# Nanobody design against the RelE toxin

The target is RelE, the toxin of the gammaproteobacterial RelE/RelB toxin-antitoxin system.

Target sequence: MYIFKSKWFSKWAEKECLTDHALQETIRELGEGLNDGELGGHVYKKRAAIQGQGKRGGFRTIVAFKVGDKSFFMFGFSKNQRDNIGKKELKTLKLMAKELLGYSDIQLKKAIESGELIEVINHE

Starting nanobody, numbered sequentially along the chain: QVQLVESGGGLVQAGGSLRLSCAASGYTSDDYSYGWFRQAPGKEREGVAAMLAFLGMRLYADSVKGRFTISRDKGKNTVYLQMDSLKPEDTATYYCAASKDPFLFEGMEHWGQGTQVTVSS

In silico complex, binder last:
């Protein structure tokens, strides 16, 4: 299973001290069918655990995810930043998920080379 | 401060084409999202096209999809709206806008002055 994060998500995660290990654990749980909201269009809301704080950490992630394929961290927020995702925002996130999950290997390689996507290093 | 200046508006016959340009000056970066909006007399301003900082994704209103194309020339710090197969219903003042929000969830922070597009039958 390949795990990616957008450039924006990566910067946000660094600022919030959300580690790649926590992202790997988040995807592992999604692969087991655990989530905090199925939003449609292969879009999931999932809480990310912080080391030493368990699953009660305040971080929510919005992930484009297909079992046995690629996963993409598109957006993230803490409870201090917002309560949830609105209807208009969800429409945009679904379009983003459709684009990302439809990437060919060539498109994916180009996005990585340009720095727009960053691989979370864990080949489970 | 980011400043946006539109150009390329004018009068065109139905079925014709126009290309709008939006020159950005001041500090800008790859983290900016851009959009084109339009407002016809007596109507509310509506979004037409956007280019998100997120992966350079392009979004279009249903009414213009397949006819309009948003693009960017990073070297000139300019955003374009190519408008093909124009209809009288496309007549409006067109505005360029920009935001540091890669998803445009918070709306637009900077606006241009607008350029008039008039499509005659």
């Amino acid at each position: 299973m390949y795990i990616f994060k957008s450039k924006w998500f990566s910067k946000w995660a660094e600022k919030e001290c959300l580690t790649d290990h926590a992202l790997q654990e988040t995807i592992r749980e999604l692969g087991e069918g655990l989530n905090d909201g199925e939003l449609g269009g292969h879009v999931y809301k999932k809480r990310a655990a912080i080391q030493g704080q368990g699953k009660r950490g305040g971080f929510r992630t919005i992930v484009a995810f297909k079992v046995g394929d690629k996963s993409f961290f598109m957006f993230g927020f803490s409870k201090n930043q917002r309560d949830n995702i609105g209807k208009k925002e969800l429409k945009t996130l679904k379009l983003m998920a459709k684009e990302l999950l439809g990437y060919s290997d060539i498109q994916l390689k180009k996005a990585i080379e340009s720095g727009e996507l960053i691989e979370v290093i864990n080949h489970e | 401060q980011v400043q946006l200046v539109e150009s390329g508006g004018g009068l065109v016959q139905a079925g014709g084409s126009l290309r709008l340009s939006c020159a950005a000056s001041g500090y800008t970066s790859d983290d900016y999202s851009y959009g084109w909006f339009r407002q016809a007399p007596g109507k509310e301003r509506e979004g037409v096209a956007a280019m998100l900082a997120f992966l350079g994704m392009r979004l279009y209103a249903d009414s213009v999809k397949g006819r309009f194309t948003i693009s960017r020339d990073k070297g000139k710090n300019t955003v374009y709206l190519q408008m093909d197969s124009l209809k009288p219903e496309d007549t409006a003042t067109y505005y360029c806008a920009a935001s540091k929000d890669p998803f445009l969830f918070e709306g637009m922070e900077h606006w241009g002055q607008g350029t008039q597009v008039t499509v005659s039958s």

All structures and binding effects here are predictions, presumably sensible but not measured.

## 1. D101N

The binder's Asp101, in CDR3, has no stable contact with RelE. The swap is predicted to be beneficial and joins the working design. Asn101 makes no contact either, but binder Leu52 and Met57 gain target Met96 and Leu100, respectively. Removing the charge may help indirectly.

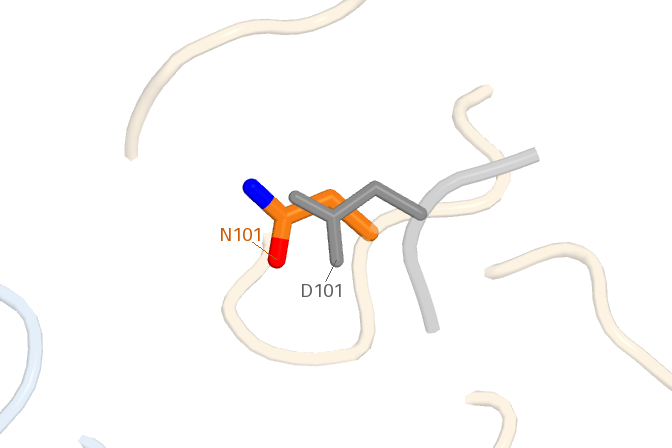
D101N, with no target residue near enough to draw; close-ups show old side chains gray, new ones orange and target residues blue. In every panel, a dashed line is a polar contact in that particular model; the text goes by what most predictions agree on, which may be fewer bonds.

## 2. L55Y + F103L

Leu55 in CDR2 touches target Tyr103, Glu116 and Leu117, while CDR3's Phe103 rests on target Phe75. Computed binding goes up, and both swaps are kept.

The binder repositions. Tyr55 meets RelE's Ser6, Trp8 and Met96 and hydrogen-bonds to the Met74 backbone. Leu103 contacts target Phe75, Glu89, Thr92 and Leu93, with a backbone hydrogen bond to Thr92. Either the added hydroxyl or leucine's fit could be responsible.

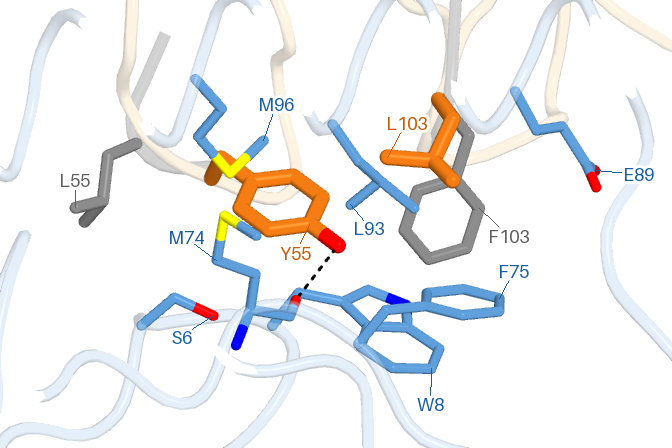
L55Y + F103L near target Trp8, Met74, Phe75 and Leu93, with the old binder superposed on the new pose.

## 3. L52Y + M57I

In CDR2, Leu52 grazes target Thr92 and Met96, and Met57 lies against target Met96, Glu99, Leu100 and Glu116. The modelled interaction gets much weaker. No reliable pose emerges, so contacts cannot show which swap is at fault.

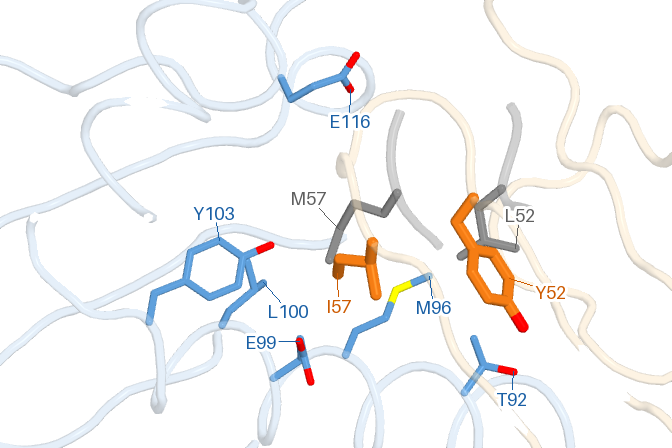
L52Y + M57I near target Thr92, Met96, Glu99 and Leu100.

## 4. S29V + K100S

Neither Ser29 in CDR1 nor Lys100 in CDR3 steadily touches RelE. The pair is predicted to be strongly deleterious. The variant has no dependable pose, and contacts offer no explanation.

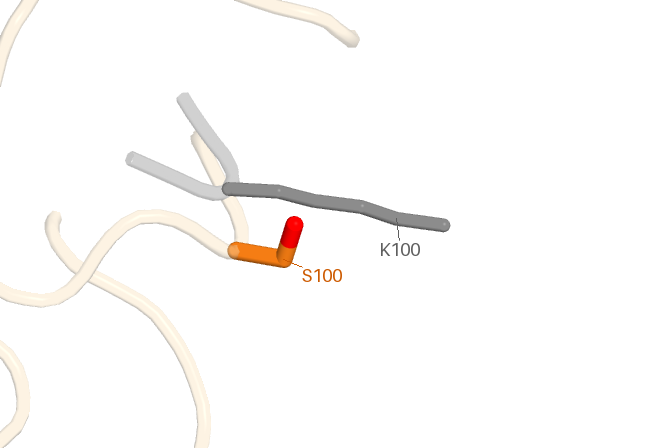
K100S, with no target residue near enough to draw.

## 5. F54I + Y55L + R58T + F105I

In CDR2, Phe54 lies against target Trp8, their backbones hydrogen-bonded; Tyr55 bonds to the target's Met74 backbone; and Arg58 is free. CDR3's Phe105 touches target Lys88 and Thr92. Computed binding goes down.

In a shifted pose, Ile54 and Leu55 find broad nonpolar contact, including target Met74 and Met96. Thr58 brushes RelE's Glu99, and Ile105 keeps only Thr92. Both hydrogen bonds disappear, as does binder Asp62's salt bridge to target Lys98, which may outweigh the new packing.

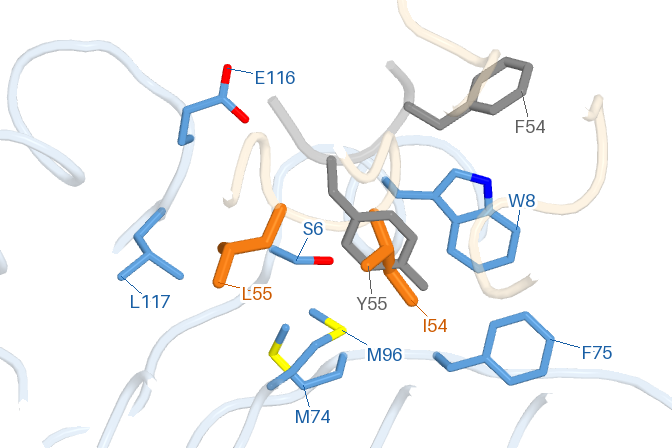
F54I and Y55L near target Trp8, Met74, Phe75 and Met96.

## 6. M57I

The binder's Met57 spans target Met96, Glu99, Leu100 and Glu116. This swap makes the modelled interaction far weaker. Ile57 retains only Glu99 and Leu100, and binder Tyr55 loses its backbone partner. With these neighbours, the shorter, branched side chain seems to unsettle CDR2.

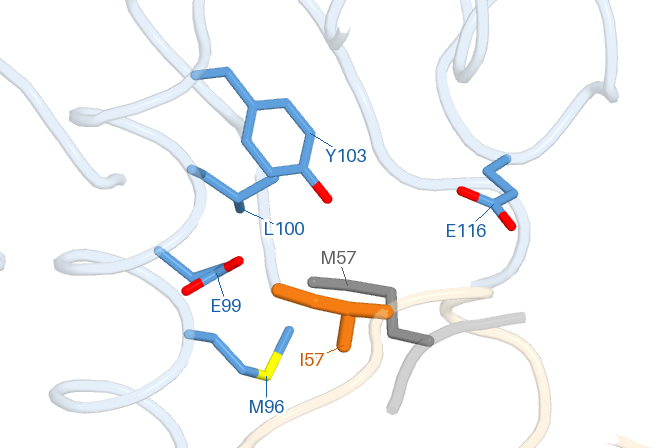
M57I near target Met96, Glu99, Leu100 and Glu116.

## 7. F54I + K100S

The binder's Phe54 sits against target Trp8, while its Lys100 has no steady partner. The variant is predicted to be deleterious.

Ile54 contacts RelE's Trp8, Phe75 and Met96 without the backbone hydrogen bond, and Ser100 stays free. As the pose moves, binder Tyr55 leaves target Ser6 and Trp8 and bonds to Tyr103 instead of the Met74 backbone, perhaps a poorer anchorage.

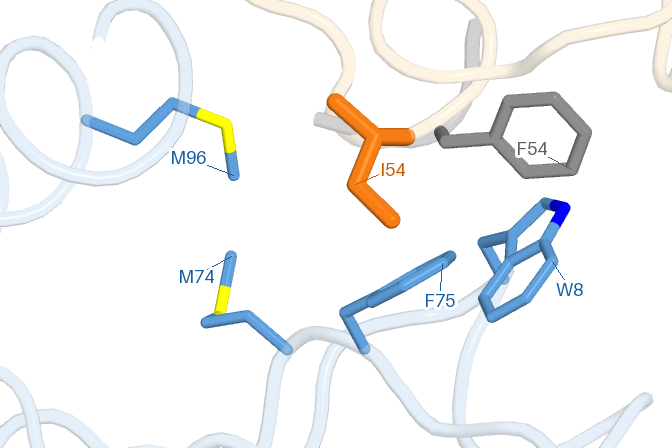
F54I near target Trp8, Phe75 and Met96, with the old binder superposed on the new pose.

## 8. L52N + Y55R + L59R + E106N

Binder Leu52, Tyr55 and Leu59 all border target Met96, with Leu59 also reaching Leu95 and Glu99. CDR3's Glu106 touches target Glu89. Computed binding drops sharply, and no trustworthy pose remains. Putting charged and polar groups against a largely nonpolar patch is a plausible cause.

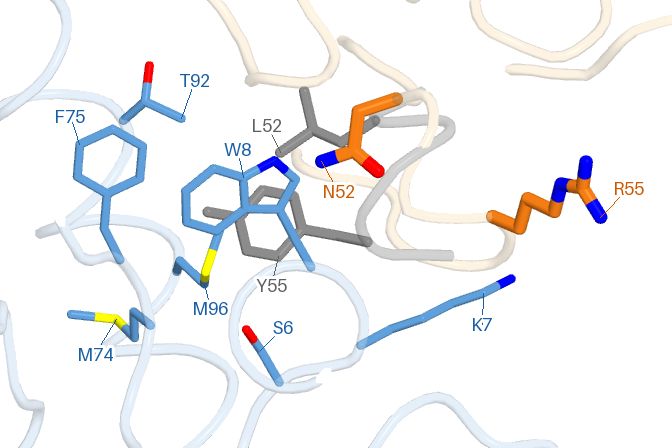
L52N and Y55R near target Trp8, Met74 and Met96, superposed on the earlier pose.

## 9. F54I + Y55F + F105L + E106D

Binder Phe54 and Tyr55 hydrogen-bond to the target backbone at Trp8 and Met74, while Phe105 touches target Lys88 and Thr92, and Glu106 touches Glu89. The modelled interaction gets weaker.

The binder shifts, and Ile54 packs around target Trp8 and Met96. Phe55, lacking a hydroxyl, moves toward target Leu100, Tyr103 and Leu117. Leu105 loses contact. Asp106 gains a salt bridge to target Lys88, apparently too little compensation.

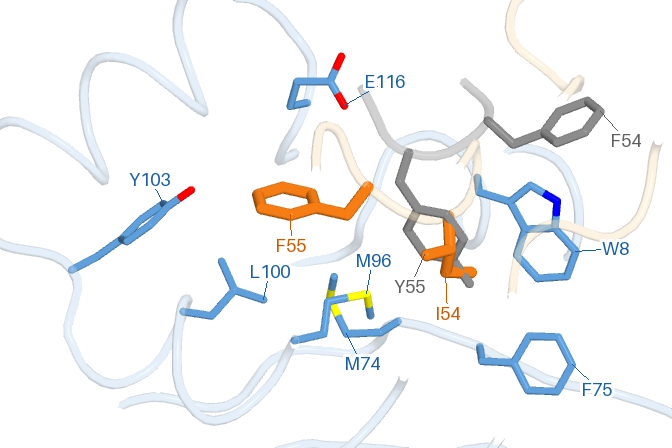
F54I and Y55F near target Trp8, Met74, Leu100 and Tyr103.

## 10. F54Y + L103Q

The binder's Phe54 contacts target Trp8, and its Leu103 nestles among target Phe75, Glu89, Thr92 and Leu93. A large fall in computed binding follows. There is no credible pose to inspect, but both swaps add polar groups that may be costly to bury.

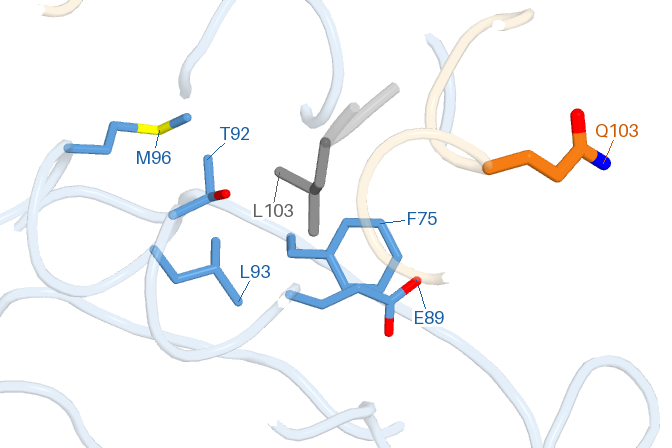
L103Q near target Phe75, Thr92 and Leu93, superposed on the earlier pose.

## 11. Y55R + F105Y

Binder Tyr55 touches target Ser6, Trp8, Met96 and the Met74 backbone, and Phe105 touches target Lys88 and Thr92. These swaps are predicted to be highly deleterious.

In the altered pose, Arg55 forms a salt bridge with target Glu99 and a hydrogen bond with Tyr103. Tyr105 has no steady contact, and binder Phe54 leaves target Trp8. The new polar links probably cannot replace the lost aromatic packing.

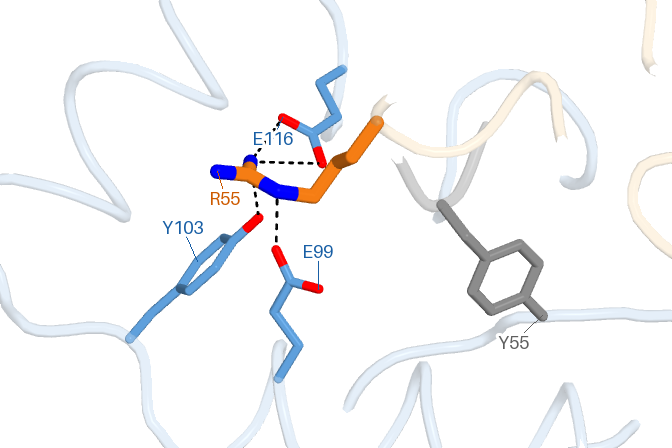
Y55R near target Glu99, Tyr103 and Glu116, with the old binder superposed on the new pose.

## 12. L103D

The binder's Leu103 occupies the site lined by target Phe75, Glu89, Thr92 and Leu93. The modelled interaction becomes much weaker, with no reliable pose. Aspartate would bury a charge beside nonpolar side chains and near the acidic Glu89, so this site probably needs a hydrophobic occupant.

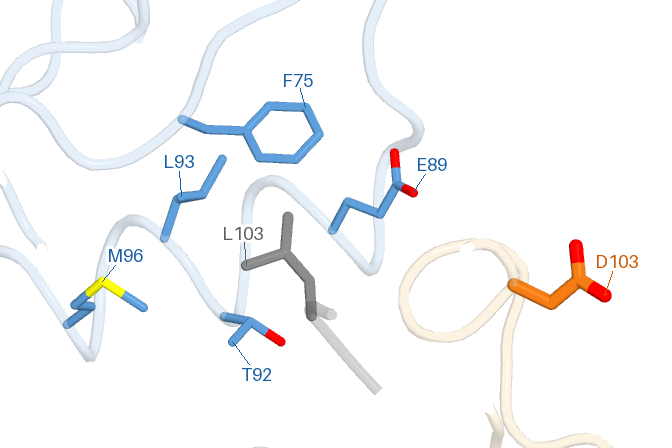
L103D near target Phe75, Glu89 and Leu93, superposed on the earlier pose.

## 13. L52D + F54I + Y55L + E106D

Binder Leu52 skims target Thr92 and Met96, Phe54 and Tyr55 bond to the target backbone, and Glu106 touches target Glu89. Computed binding goes down.

The pose moves, leaving Asp52 just brushing target Met96, which Ile54 and Leu55 also contact. Salt bridges form from binder Asp106 and Asp31 to target Lys88 and Lys11, respectively, but seemingly do not offset CDR2's lost hydrogen bonds.

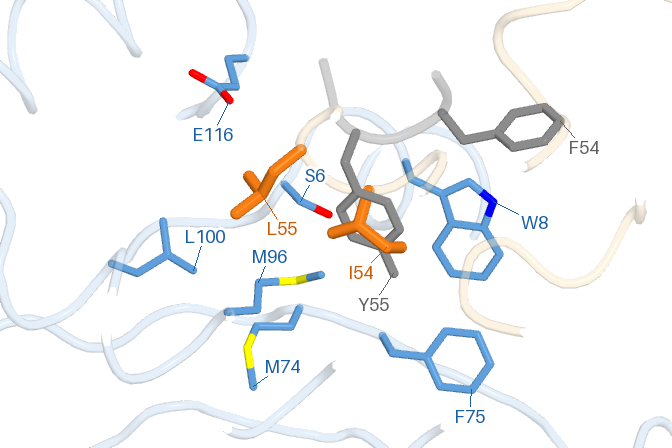
F54I and Y55L near target Trp8, Met74, Met96 and Leu100.

## 14. L104D

Leu104 in CDR3 has no lasting contact with RelE. The swap is predicted to be deleterious. Asp104 touches target Lys88 without forming a salt bridge, while binder Pro102, Leu103 and Phe105 lose packing against target Trp8, Thr92 and Lys88, respectively. The charge may pull the loop out of place.

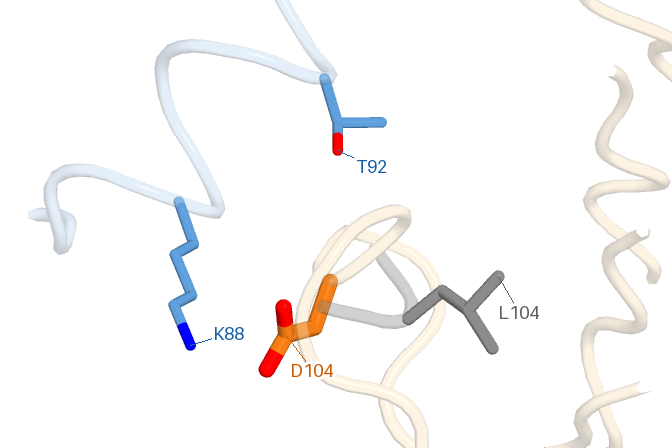
L104D near target Lys88 and Thr92.

## 15. L52Y + F54I + M57I + R58K

In CDR2, Leu52 grazes target Thr92 and Met96, Phe54 holds target Trp8, Met57 reaches from target Met96 to Glu116, and Arg58 is free. The modelled interaction gets stronger, and all four swaps enter the working design.

The binder resettles, with Tyr52 against RelE's Thr92 and Met96, Ile54 against Trp8, Met74 and Met96, Ile57 against Met96, Glu99 and Leu100, and Lys58 brushing Glu99. Binder Tyr55 now hydrogen-bonds to the target backbone at Phe4 and Lys5. L52Y, F54I and M57I all appeared in unsuccessful variants, so the gain probably depends on the combination.

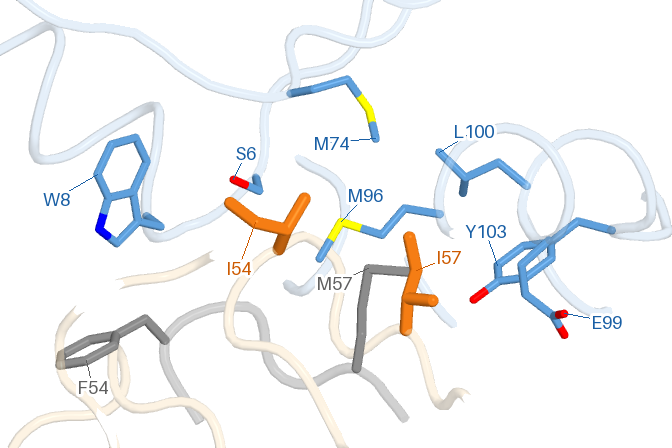
F54I and M57I near target Trp8, Met74, Met96 and Leu100.

## The final design

Variant 15 is the best overall, with a confidently modelled interface and far stronger predicted binding than the start. It carries L52Y + F54I + L55Y + M57I + R58K + D101N + F103L.

Final sequence: QVQLVESGGGLVQAGGSLRLSCAASGYTSDDYSYGWFRQAPGKEREGVAAMYAIYGIKLYADSVKGRFTISRDKGKNTVYLQMDSLKPEDTATYYCAASKNPLLFEGMEHWGQGTQVTVSS

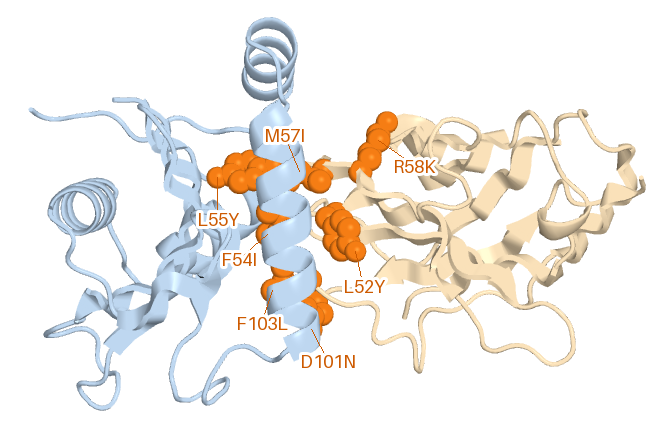
The final complex, with the target pale blue, the binder pale orange and side chains that differ from the start as orange spheres.

## What RelE wants from a binder

The predictions favor nonpolar CDR2 side chains around target Trp8, Met74, Met96 and Leu100. Binder Tyr52, Ile54 and Ile57 provide these as a set, with Leu59 on target Leu95. Position 55 favors tyrosine, which can both pack and hydrogen-bond: it ends up against target Phe72, Met74, Leu100 and Leu117, bonded to the backbone of Phe4, Lys5, Ser6 and Phe73.

In CDR3, the predictions favor leucine at 103, against target Phe75 and Leu93. It is flanked by Pro102, on target Trp8 and Phe75, and Leu104, on target Lys88 and Glu89. Position 101 does better with asparagine than aspartate.

The models argue against aspartate at binder 103 or 104 and, less directly, against arginine at 55 or giving up Tyr55's hydroxyl. Variants that gain salt bridges while shedding packing or hydrogen bonds fare worse. CDR2 swaps are best judged together, since M57I is predicted to be harmful alone yet belongs to the best design.